# Fitting an antibody to an SMI1/KNR4 family protein

A helical histidine, whose ring can both pack and hydrogen-bond, marks this site on a bacterial SMI1/KNR4 family protein. The site also holds acidic residues, tyrosines and a loop valine. The binder is an antibody Fv.

Target sequence: MGYNLEILNTSQVFADKKYLKEFKFANGKSFPHSYQSFATQFGWGRVLNNYLIYIPLNPQFHDSWQNAREHIKSIYMNDIDEYIDYYPDESLNLMKRMEPFAKSESGYYLFWDIYSEDSPNEFNIYATDFVGDIYLLGKDLFEVFYNLTNDTKILKECFNRTPWPKTFEGFTSIY

Starting design: VH: QITLKESGPTLVKPTQTLTLTCTVSGFSLTDYGVHWIRQPPGKALEWLGVIYYNGRTRYNAAFMSRLTITKDNSKNQVVLTMNNMDPVDTATYYCARSEPGGRQFDYWGQGTLVTVSS VL: DIQMTQSPSSLSASVGDRVTITCKASQDIYKMVAWYQQKPGKAPKLLIYDRYTRATGVPDRFSGSGYGTDFTFTISSLQPEDIATYFCQQDNRFPYTFGQGTKLEIK

Co-folded model of the target and the binder:
């Protein structure tokens, strides 16, 4: 299954296919197949005119998935005690186990629940800005793109806006 | 055009309560957070706290015992209340906007100098 | 609280010079630094955030670099309108904290 995105510019920055295939989280799980497909097909760029999906690269690059992952974790884990009174226990437990992989240019972060089992070789994908609720966006990245680019219940309930455009704008360099 | 403007008293006596109002235009308080930041004369800026689009607040621990931030979305107003003022609280007080969940202050008010003295 | 130590405290330079200001965080803040320009009697203006991203309308002579604890702000070719105080801010952790500022003057 492929993504239906209008390519505004092709990327010059791609993840190593071997690394994508062989990586394991601490729980022994691999990257979800929808993410590997996206990273291989499109590379590093702006998707849906609002989202930056981090891909694994040389860890010396600030925008590599490896660095972005640790940075985004620090945002919420360093201040976890300040969230205890604002979120139910289920959300706090999710925050402790979720793995970040993307951010929006509108202030949201996207996460995998790497312990979800709703779809084979996939993780449930959540979004939050760490101010409001934690929203389930979909069960894989294909579904998330569908839900963000069409008039879906999830788009209306989570963001209450018109669909994002079905576009990809690749970047020619990385930092 | 996005604007923020601070208003309130310019002179406060020690032990009194300061109330400042930030009036915003060109954006909705249901979409953006508003922060209060102050600058004592000749010193660094100090972040005081924020009220987010959904009404949640965060305060700098150094001030949280005497600081309250509230808002009225329909009036486009954010209100800072600071109890038990002291001469060391003399500063220019700014309100500033951030994106939802944002951490940088993209639009600032012009500031209002508040002097705390007898 | 994360302390932001900025140097130098003041700086004189000529129009056209390259100007460099540094900021050191007391602990790792990744790339979570912003730079502001403040002219006398005016509110701060956001120039750079997330270490290297210029805010809308900011000239490309302004740039940022660094990672972890050591950050640098650069004006590649100083202009007369760049006379101001410049300061860094960390936004990695509450409370957000600011450097003391660097007052930039023209020789």
């Amino acid at each position: 299954m492929g993504y239906n995105l209008e390519i505004l510019n092709t990327s010059q920055v791609f993840a190593d296919k071997k690394y994508l295939k062989e990586f394991k989280f601490a729980n022994g799980k691999s990257f979800p197949h929808s993410y590997q497909s996206f990273a291989t097909q499109f590379g590093w760029g702006r998707v849906l005119n609002n989202y930056l999906i981090y891909i694994p690269l040389n860890p010396q690059f600030h925008d590599s998935w490896q660095n972005a992952r640790e940075h985004i974790k620090s945002i919420y884990m360093n201040d976890i005690d300040e969230y205890i009174d604002y979120y139910p226990d289920e959300s706090l437990n999710l925050m402790k186990r979720m793995e970040p992989f993307a951010k929006s240019e509108s202030g949201y972060y996207l996460f995998w629940d790497i312990y979800s089992e709703d779809s084979p070789n996939e993780f449930n994908i959540y979004a939050t800005d760490f101010v409001g609720d934690i929203y389930l966006l979909g069960k894989d990245l294909f579904e998330v793109f569908y839900n963000l680019t069409n008039d879906t219940k999830i788009l209306k309930e989570c963001f209450n806006r018109t669909p994002w455009p079905k576009t990809f704008e690749g970047f020619t360099s990385i930092y | 055009q996005i604007t923020l403007k601070e208003s309130g008293p310019t002179l406060v006596k020690p032990t009194q309560t300061l109330t400042l109002t930030c009036t915003v235009s060109g954006f909705s308080l249901t979409d953006y957070g508003v922060h209060w930041i102050r600058q004592p004369p000749g010193k660094a800026l100090e972040w005081l706290g924020v009220i987010y689009y959904n009404g949640r607040t965060r305060y700098n621990a150094a001030f949280m015992s005497r600081l309250t931030i509230t808002k009225d979305n329909s009036k486009n107003q954010v209100v800072l209340t600071m109890n038990n003022m002291d001469p060391v609280d003399t500063a220019t007080y700014y309100c500033a906007r951030s994106e939802p969940g944002g951490r940088q202050f993209d639009y600032w008010g012009q500031g209002t100098l508040v002097t705390v003295s007898s | 609280d994360i302390q932001m130590t900025q140097s130098p405290s003041s700086l004189s330079a000529s129009v056209g010079d390259r100007v460099t200001i540094t900021c050191k965080a007391s602990q790792d803040i990744y790339k979570m630094v912003a730079w502001y320009q403040q002219k006398p009697g005016k509110a701060p203006k956001l120039l750079i955030y997330d270490r290297y991203t210029r805010a809308t309308g900011v000239p490309d002579r302004f740039s940022g670099s660094g990672y972890g604890t050591d950050f640098t702000f650069t004006i590649s070719s100083l202009q007369p309108e760049d006379i101001a105080t410049y300061f860094c801010q960390q936004d990695n952790r509450f409370p957000y904290t600011f450097g003391q500022g660097t007052k930039l003057e023209i020789k």

All structures and outcomes here are computed predictions, not measurements. Numbering is sequential along each chain. Binder residues are marked heavy or light; all others belong to the target. Each variant is built on and compared with the reference, the best design so far.

## The heavy and light loops at the outset

What does heavy R56F + light Y30R + light R51K do?

Prediction: It strongly underperforms in silico. In the reference, heavy Arg56 hydrogen-bonds to the backbones of Tyr86 and Val131, light Tyr30 bonds to the His62 backbone and rests against His71, and light Arg51 only grazes the target. The variant has no reliable pose, and no single mutation can be blamed.

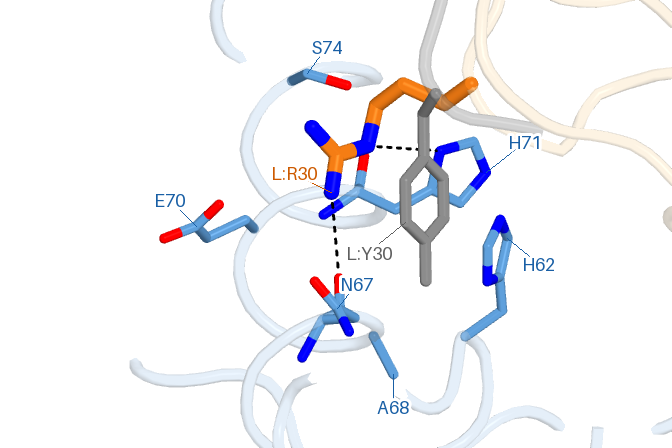
Light Y30R near His62 and His71, with the old side chain gray, the new one orange and target residues blue. The close-ups each come from a single predicted structure, whose polar contacts are dashed; only those that persist from model to model count as bonds in the text.

How does heavy Y52I + heavy G101Y + light K31N fare?

Prediction: Predicted affinity is far lower. Beforehand, heavy Tyr52 lies against Val131, heavy Gly101 skims Asp129 and Val131, and light Lys31 forms a salt bridge with Asp63. Lost charge or crowding by the new ring could matter, but the variant cannot be placed with confidence.

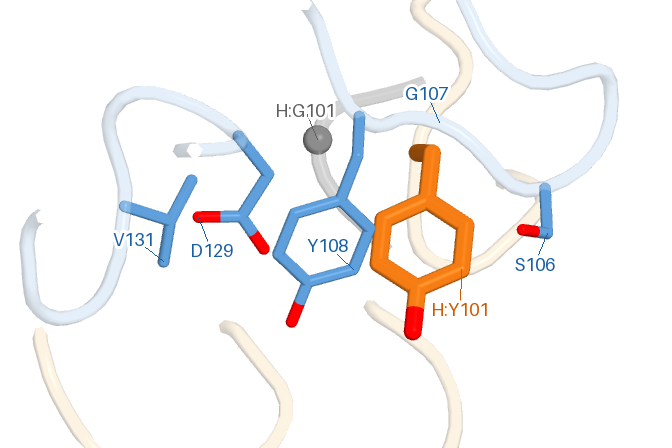
Heavy G101Y, overlaid on the reference pose, near Tyr108, Asp129 and Val131.

What follows from heavy P100E?

Prediction: The mutation is predicted to be neutral, and the reference stays. Proline and glutamate both merely brush Ser106, Gly107 and Asp129. The glutamate also approaches Tyr108, but its charge finds no partner.

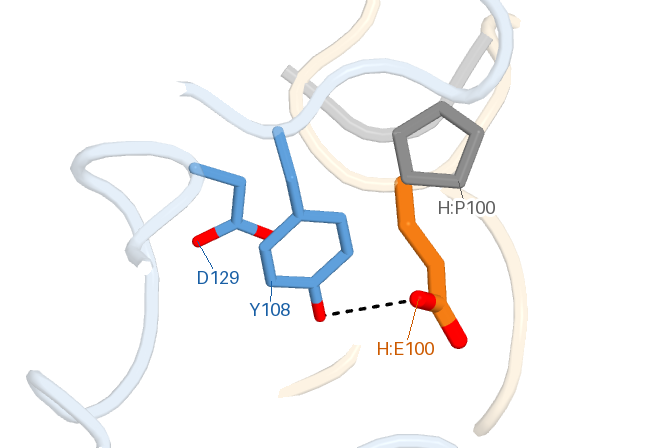
Heavy P100E beside Tyr108 and Asp129.

What about heavy Y53W?

Prediction: It is predicted to destabilize the complex. Heavy Tyr53 sits against Val131 and hydrogen-bonds to Asp129 and the Gly132 backbone. Tryptophan covers Val131 and Gly132 but makes neither bond, suggesting that this position needs polar contacts more than a larger ring.

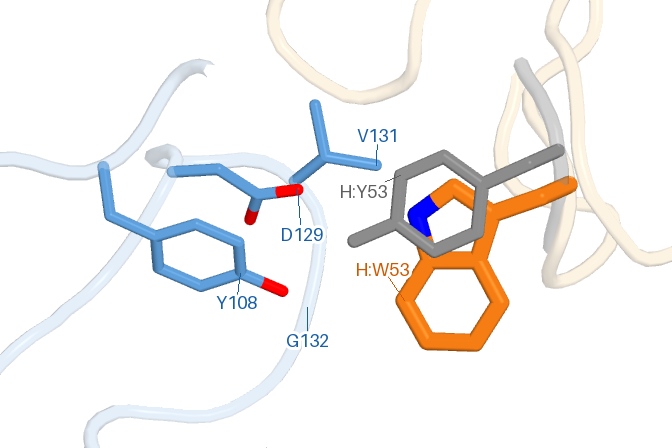
Heavy Y53W among Asp129, Val131 and Gly132.

## The helix carrying His71 and Asp79

How does heavy N54Y + heavy R103Y + light M32N compare?

Prediction: The set is predicted to be highly deleterious. In the reference, heavy Asn54 bonds to the Val131 backbone, heavy Arg103 grazes Ile75 and Tyr109, and light Met32 leans on His71. Without a dependable model of the variant, the cause stays open.

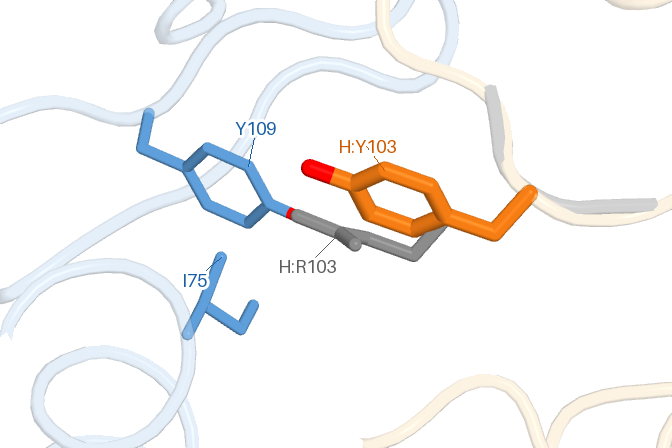
Heavy R103Y, overlaid on the reference pose, near Ile75 and Tyr109.

What comes of heavy R56F + light Y30L + light R93Y?

Prediction: Predicted affinity is much lower. The mutations remove the groups with which heavy Arg56 and light Tyr30 bond to the target backbone, along with the charge that pairs light Arg93 with Asp79. These losses may add up, though the new contacts are uncertain.

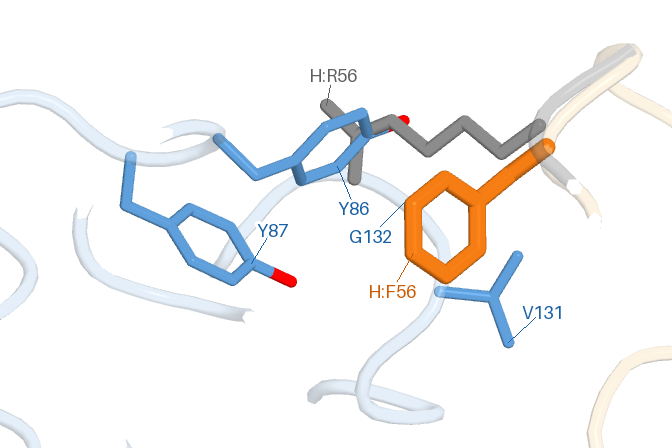
Heavy R56F near Tyr86 and Val131.

What does light M32S do?

Prediction: It is predicted to stabilize the complex and becomes the reference. Methionine only presses against His71, whereas serine hydrogen-bonds to it, and light Tyr30 gains packing against His62. A short side chain with a hydroxyl appears to suit the space beside the histidine. Asparagine, also polar, appears only in an underperforming combination and cannot be judged alone.

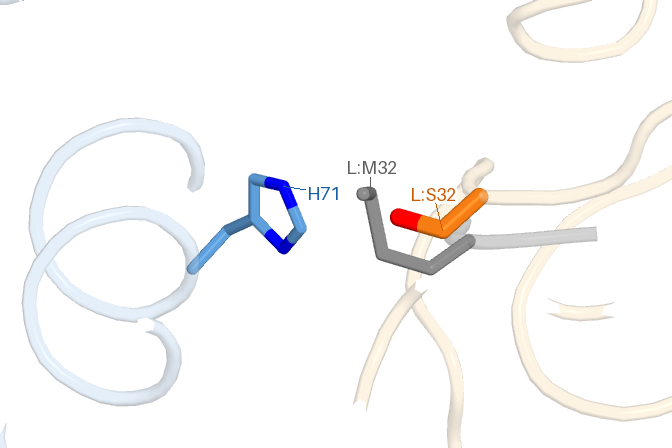
Light M32S beside His71.

What happens with heavy R58N + light Y30H + light N92R?

Prediction: The variant underperforms in silico by a wide margin. In the reference, heavy Arg58 pairs with Asp79, light Tyr30 lies across His62, Asn67 and His71, and light Asn92 bonds to His71. Disturbing several helix contacts at once may be responsible, but no trustworthy pose emerges.

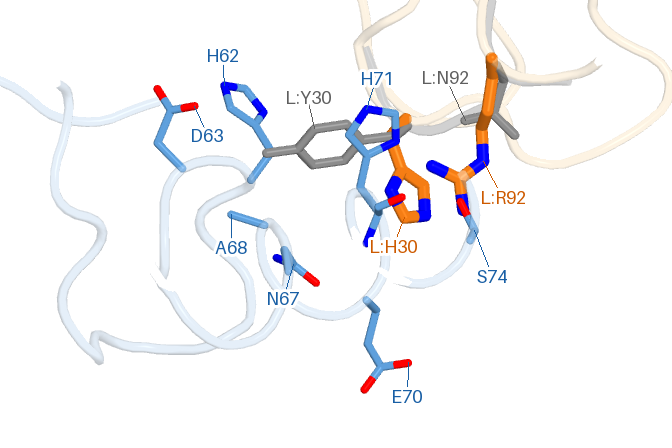
Light Y30H + light N92R, overlaid on the reference pose, near His62, Asn67 and His71.

And heavy R58I + light Y30P + light D50N?

Prediction: Predicted affinity is lower. Heavy Ile58 meets Tyr83 instead of pairing with Asp79, light Pro30 keeps only the His71 contact, and light Asn50 lacks the aspartate's salt bridge to Lys103. The binder shifts, losing hydrogen bonds to His71 and the Tyr86 backbone. A new bridge from heavy Arg103 to Asp79 apparently does not compensate.

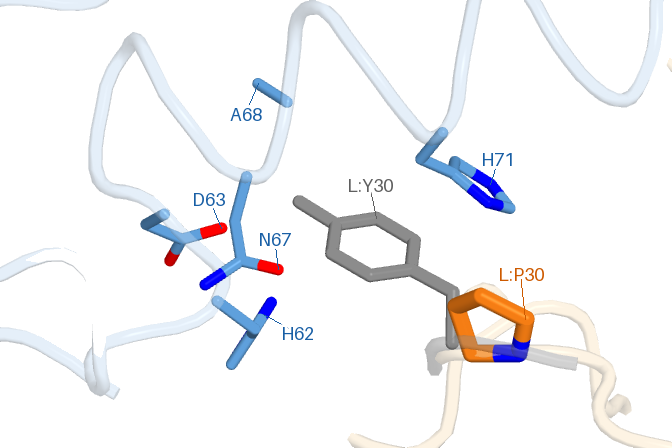
Light Y30P near His62, Asn67 and His71.

## Heavy CDR3 and the stretch around Ser106

What is the effect of heavy G102N?

Prediction: Predicted affinity is about the same, so the reference stays. Glycine has no lasting contact here, and asparagine only skims Ser106 and Gly107, probably too lightly to matter.

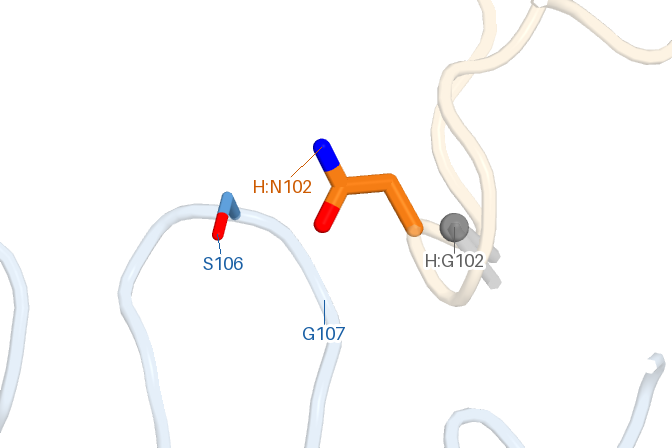
Heavy G102N beside Ser106 and Gly107.

How does heavy P100G + heavy G102N + light V33L fare?

Prediction: It outperforms the reference in silico, and all three mutations carry forward. Before and after, these positions touch the target faintly or not at all. Elsewhere, light Tyr30 trades His62 and Asn67 for Glu70 and Ser74, and light Lys31 gains a hydrogen bond to target Tyr54. The effect may be indirect, through loop shape; heavy G102N, neutral alone, is unlikely to explain it by itself.

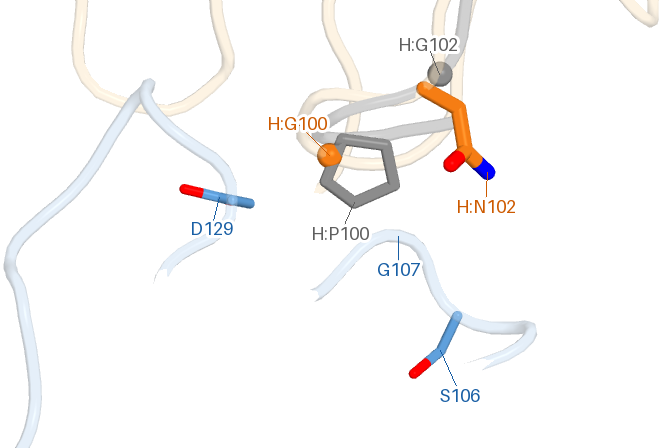
Heavy P100G + heavy G102N near Ser106, Gly107 and Asp129.

What about heavy Y52W + heavy N102D + light F94Y?

Prediction: The combination is predicted to be neutral and is not kept. Heavy Trp52 rests on Val131 as tyrosine does, heavy Asp102 remains marginal near Gly107, and light Tyr94, like phenylalanine, just reaches Asp79 and Glu82. Both aromatic swaps seem tolerated.

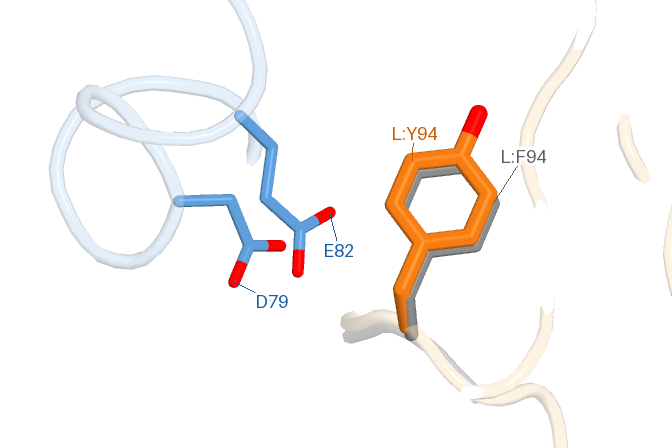
Light F94Y beside Asp79 and Glu82.

What follows from heavy Q104Y?

Prediction: The mutation is predicted to be beneficial and joins the reference. Glutamine makes no steady contact, and tyrosine only grazes Glu105. However, heavy Asn102 now bonds to the Glu105 backbone, while light Tyr49 hydrogen-bonds to and lies against that glutamate. The new ring may position these neighbors, outweighing bonds lost to His62 and Asn78.

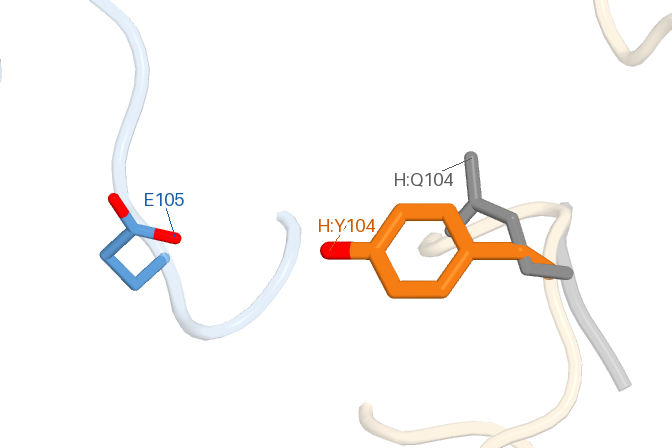
Heavy Q104Y beside Glu105.

## The CDR2 loops, facing Asp133 and Tyr175

What does heavy Y53K + heavy R56Y + heavy G100N do?

Prediction: Predicted affinity is higher, making this the reference. Heavy Lys53 exchanges the tyrosine's contacts with Asp129, Val131 and Gly132 for a salt bridge to Asp133 and a hydrogen bond to Tyr108. Heavy Tyr56 stays against Tyr86 without the arginine's backbone bonds. Where glycine hardly touched, heavy Asn100 bonds to the Ser106 backbone and fits against Gly107 and Tyr108. Charge pairing and a closer fit plausibly both help, but neither is isolated.

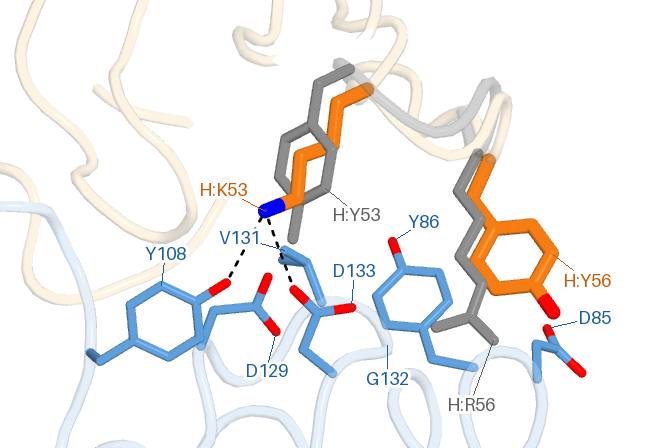
Heavy Y53K + heavy R56Y among Tyr86, Tyr108 and Asp133.

How does heavy K53R + light D50N + light Y52F compare?

Prediction: It underperforms in silico. Heavy Arg53 preserves the lysine's bonds to Tyr108 and Asp133. Light Asn50 gives up the bridge to Lys103, while light Phe52, lacking a hydroxyl, loses the bond to Asp63 and most packing against Asp63 and Tyr175. The light mutations therefore look the likelier cause.

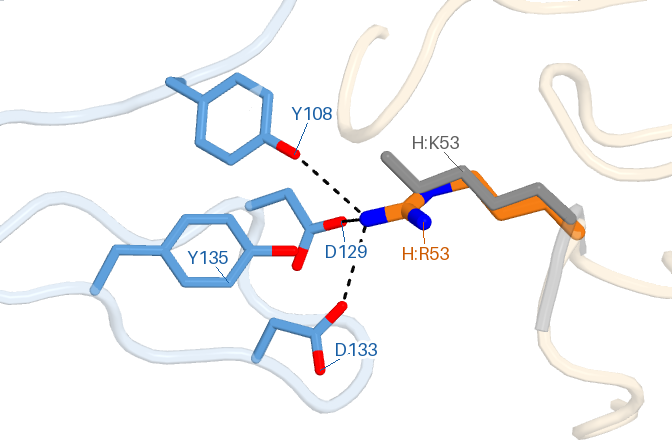
Heavy K53R near Tyr108 and Asp133.

What comes of heavy Y56R + heavy N102K + light Y52R?

Prediction: The set is predicted to destabilize the complex greatly. Heavy Arg56 keeps Tyr86 and regains the Val131 backbone, and heavy Lys102 retains the Glu105 backbone bond. Light Arg52 holds Tyr175 but releases Asp63. Meanwhile, unmutated heavy Lys53 loses both Tyr108 and Asp133, which may explain part of the drop.

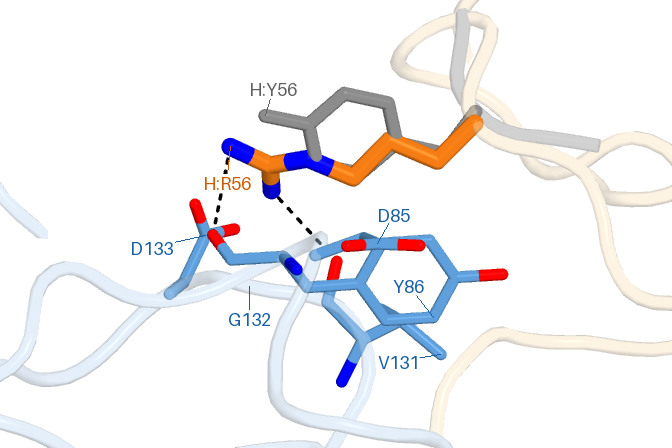
Heavy Y56R near Tyr86, Val131 and Asp133.

## The whole interface

The best design is the heavy Y53K + heavy R56Y + heavy G100N variant, which also carries heavy G102N + heavy Q104Y + light M32S + light V33L. Its predicted affinity is far higher than the starting design's, and its interface is modeled with confidence.

Final design: VH: QITLKESGPTLVKPTQTLTLTCTVSGFSLTDYGVHWIRQPPGKALEWLGVIYKNGYTRYNAAFMSRLTITKDNSKNQVVLTMNNMDPVDTATYYCARSENGNRYFDYWGQGTLVTVSS VL: DIQMTQSPSSLSASVGDRVTITCKASQDIYKSLAWYQQKPGKAPKLLIYDRYTRATGVPDRFSGSGYGTDFTFTISSLQPEDIATYFCQQDNRFPYTFGQGTKLEIK

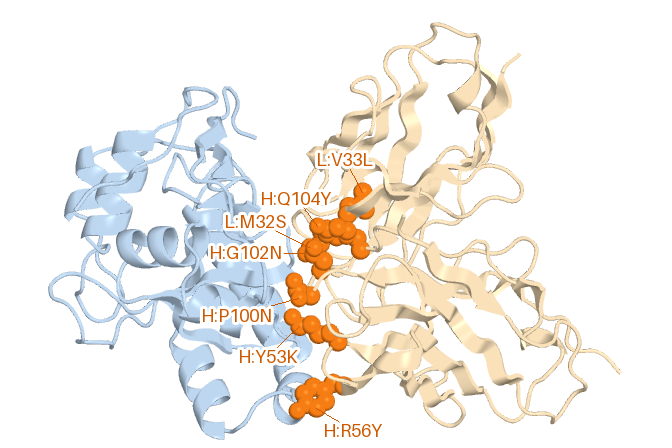
The final complex, with the target pale blue, the binder pale orange and side chains that differ from the start as orange spheres.

The predictions favor matched charges: heavy Lys53 at Asp133, heavy Arg58 at Asp79 and Glu82, heavy Arg103 at Asp79, light Arg51 at Asp63, and light Asp50 at Lys103. They favor compact hydrogen-bonding side chains too, with light Ser32 and light Asn92 at His71, and heavy Asn100 and heavy Asn102 along the backbone of Ser106 and Glu105.

Aromatic rings supply much of the modeled packing: heavy Tyr52 on Val131, heavy Tyr56 on Tyr86, light Tyr30 on His71, and light Tyr52 on Asp63 and Tyr175. Heavy Tyr104 seems to help indirectly.

The predictions disfavor trading polar contacts for bulk at heavy position 53. Neutralizing light Asp50 or heavy Arg58, or replacing light Tyr30 or light Tyr52, also looks best avoided, although that evidence comes only from combined mutations.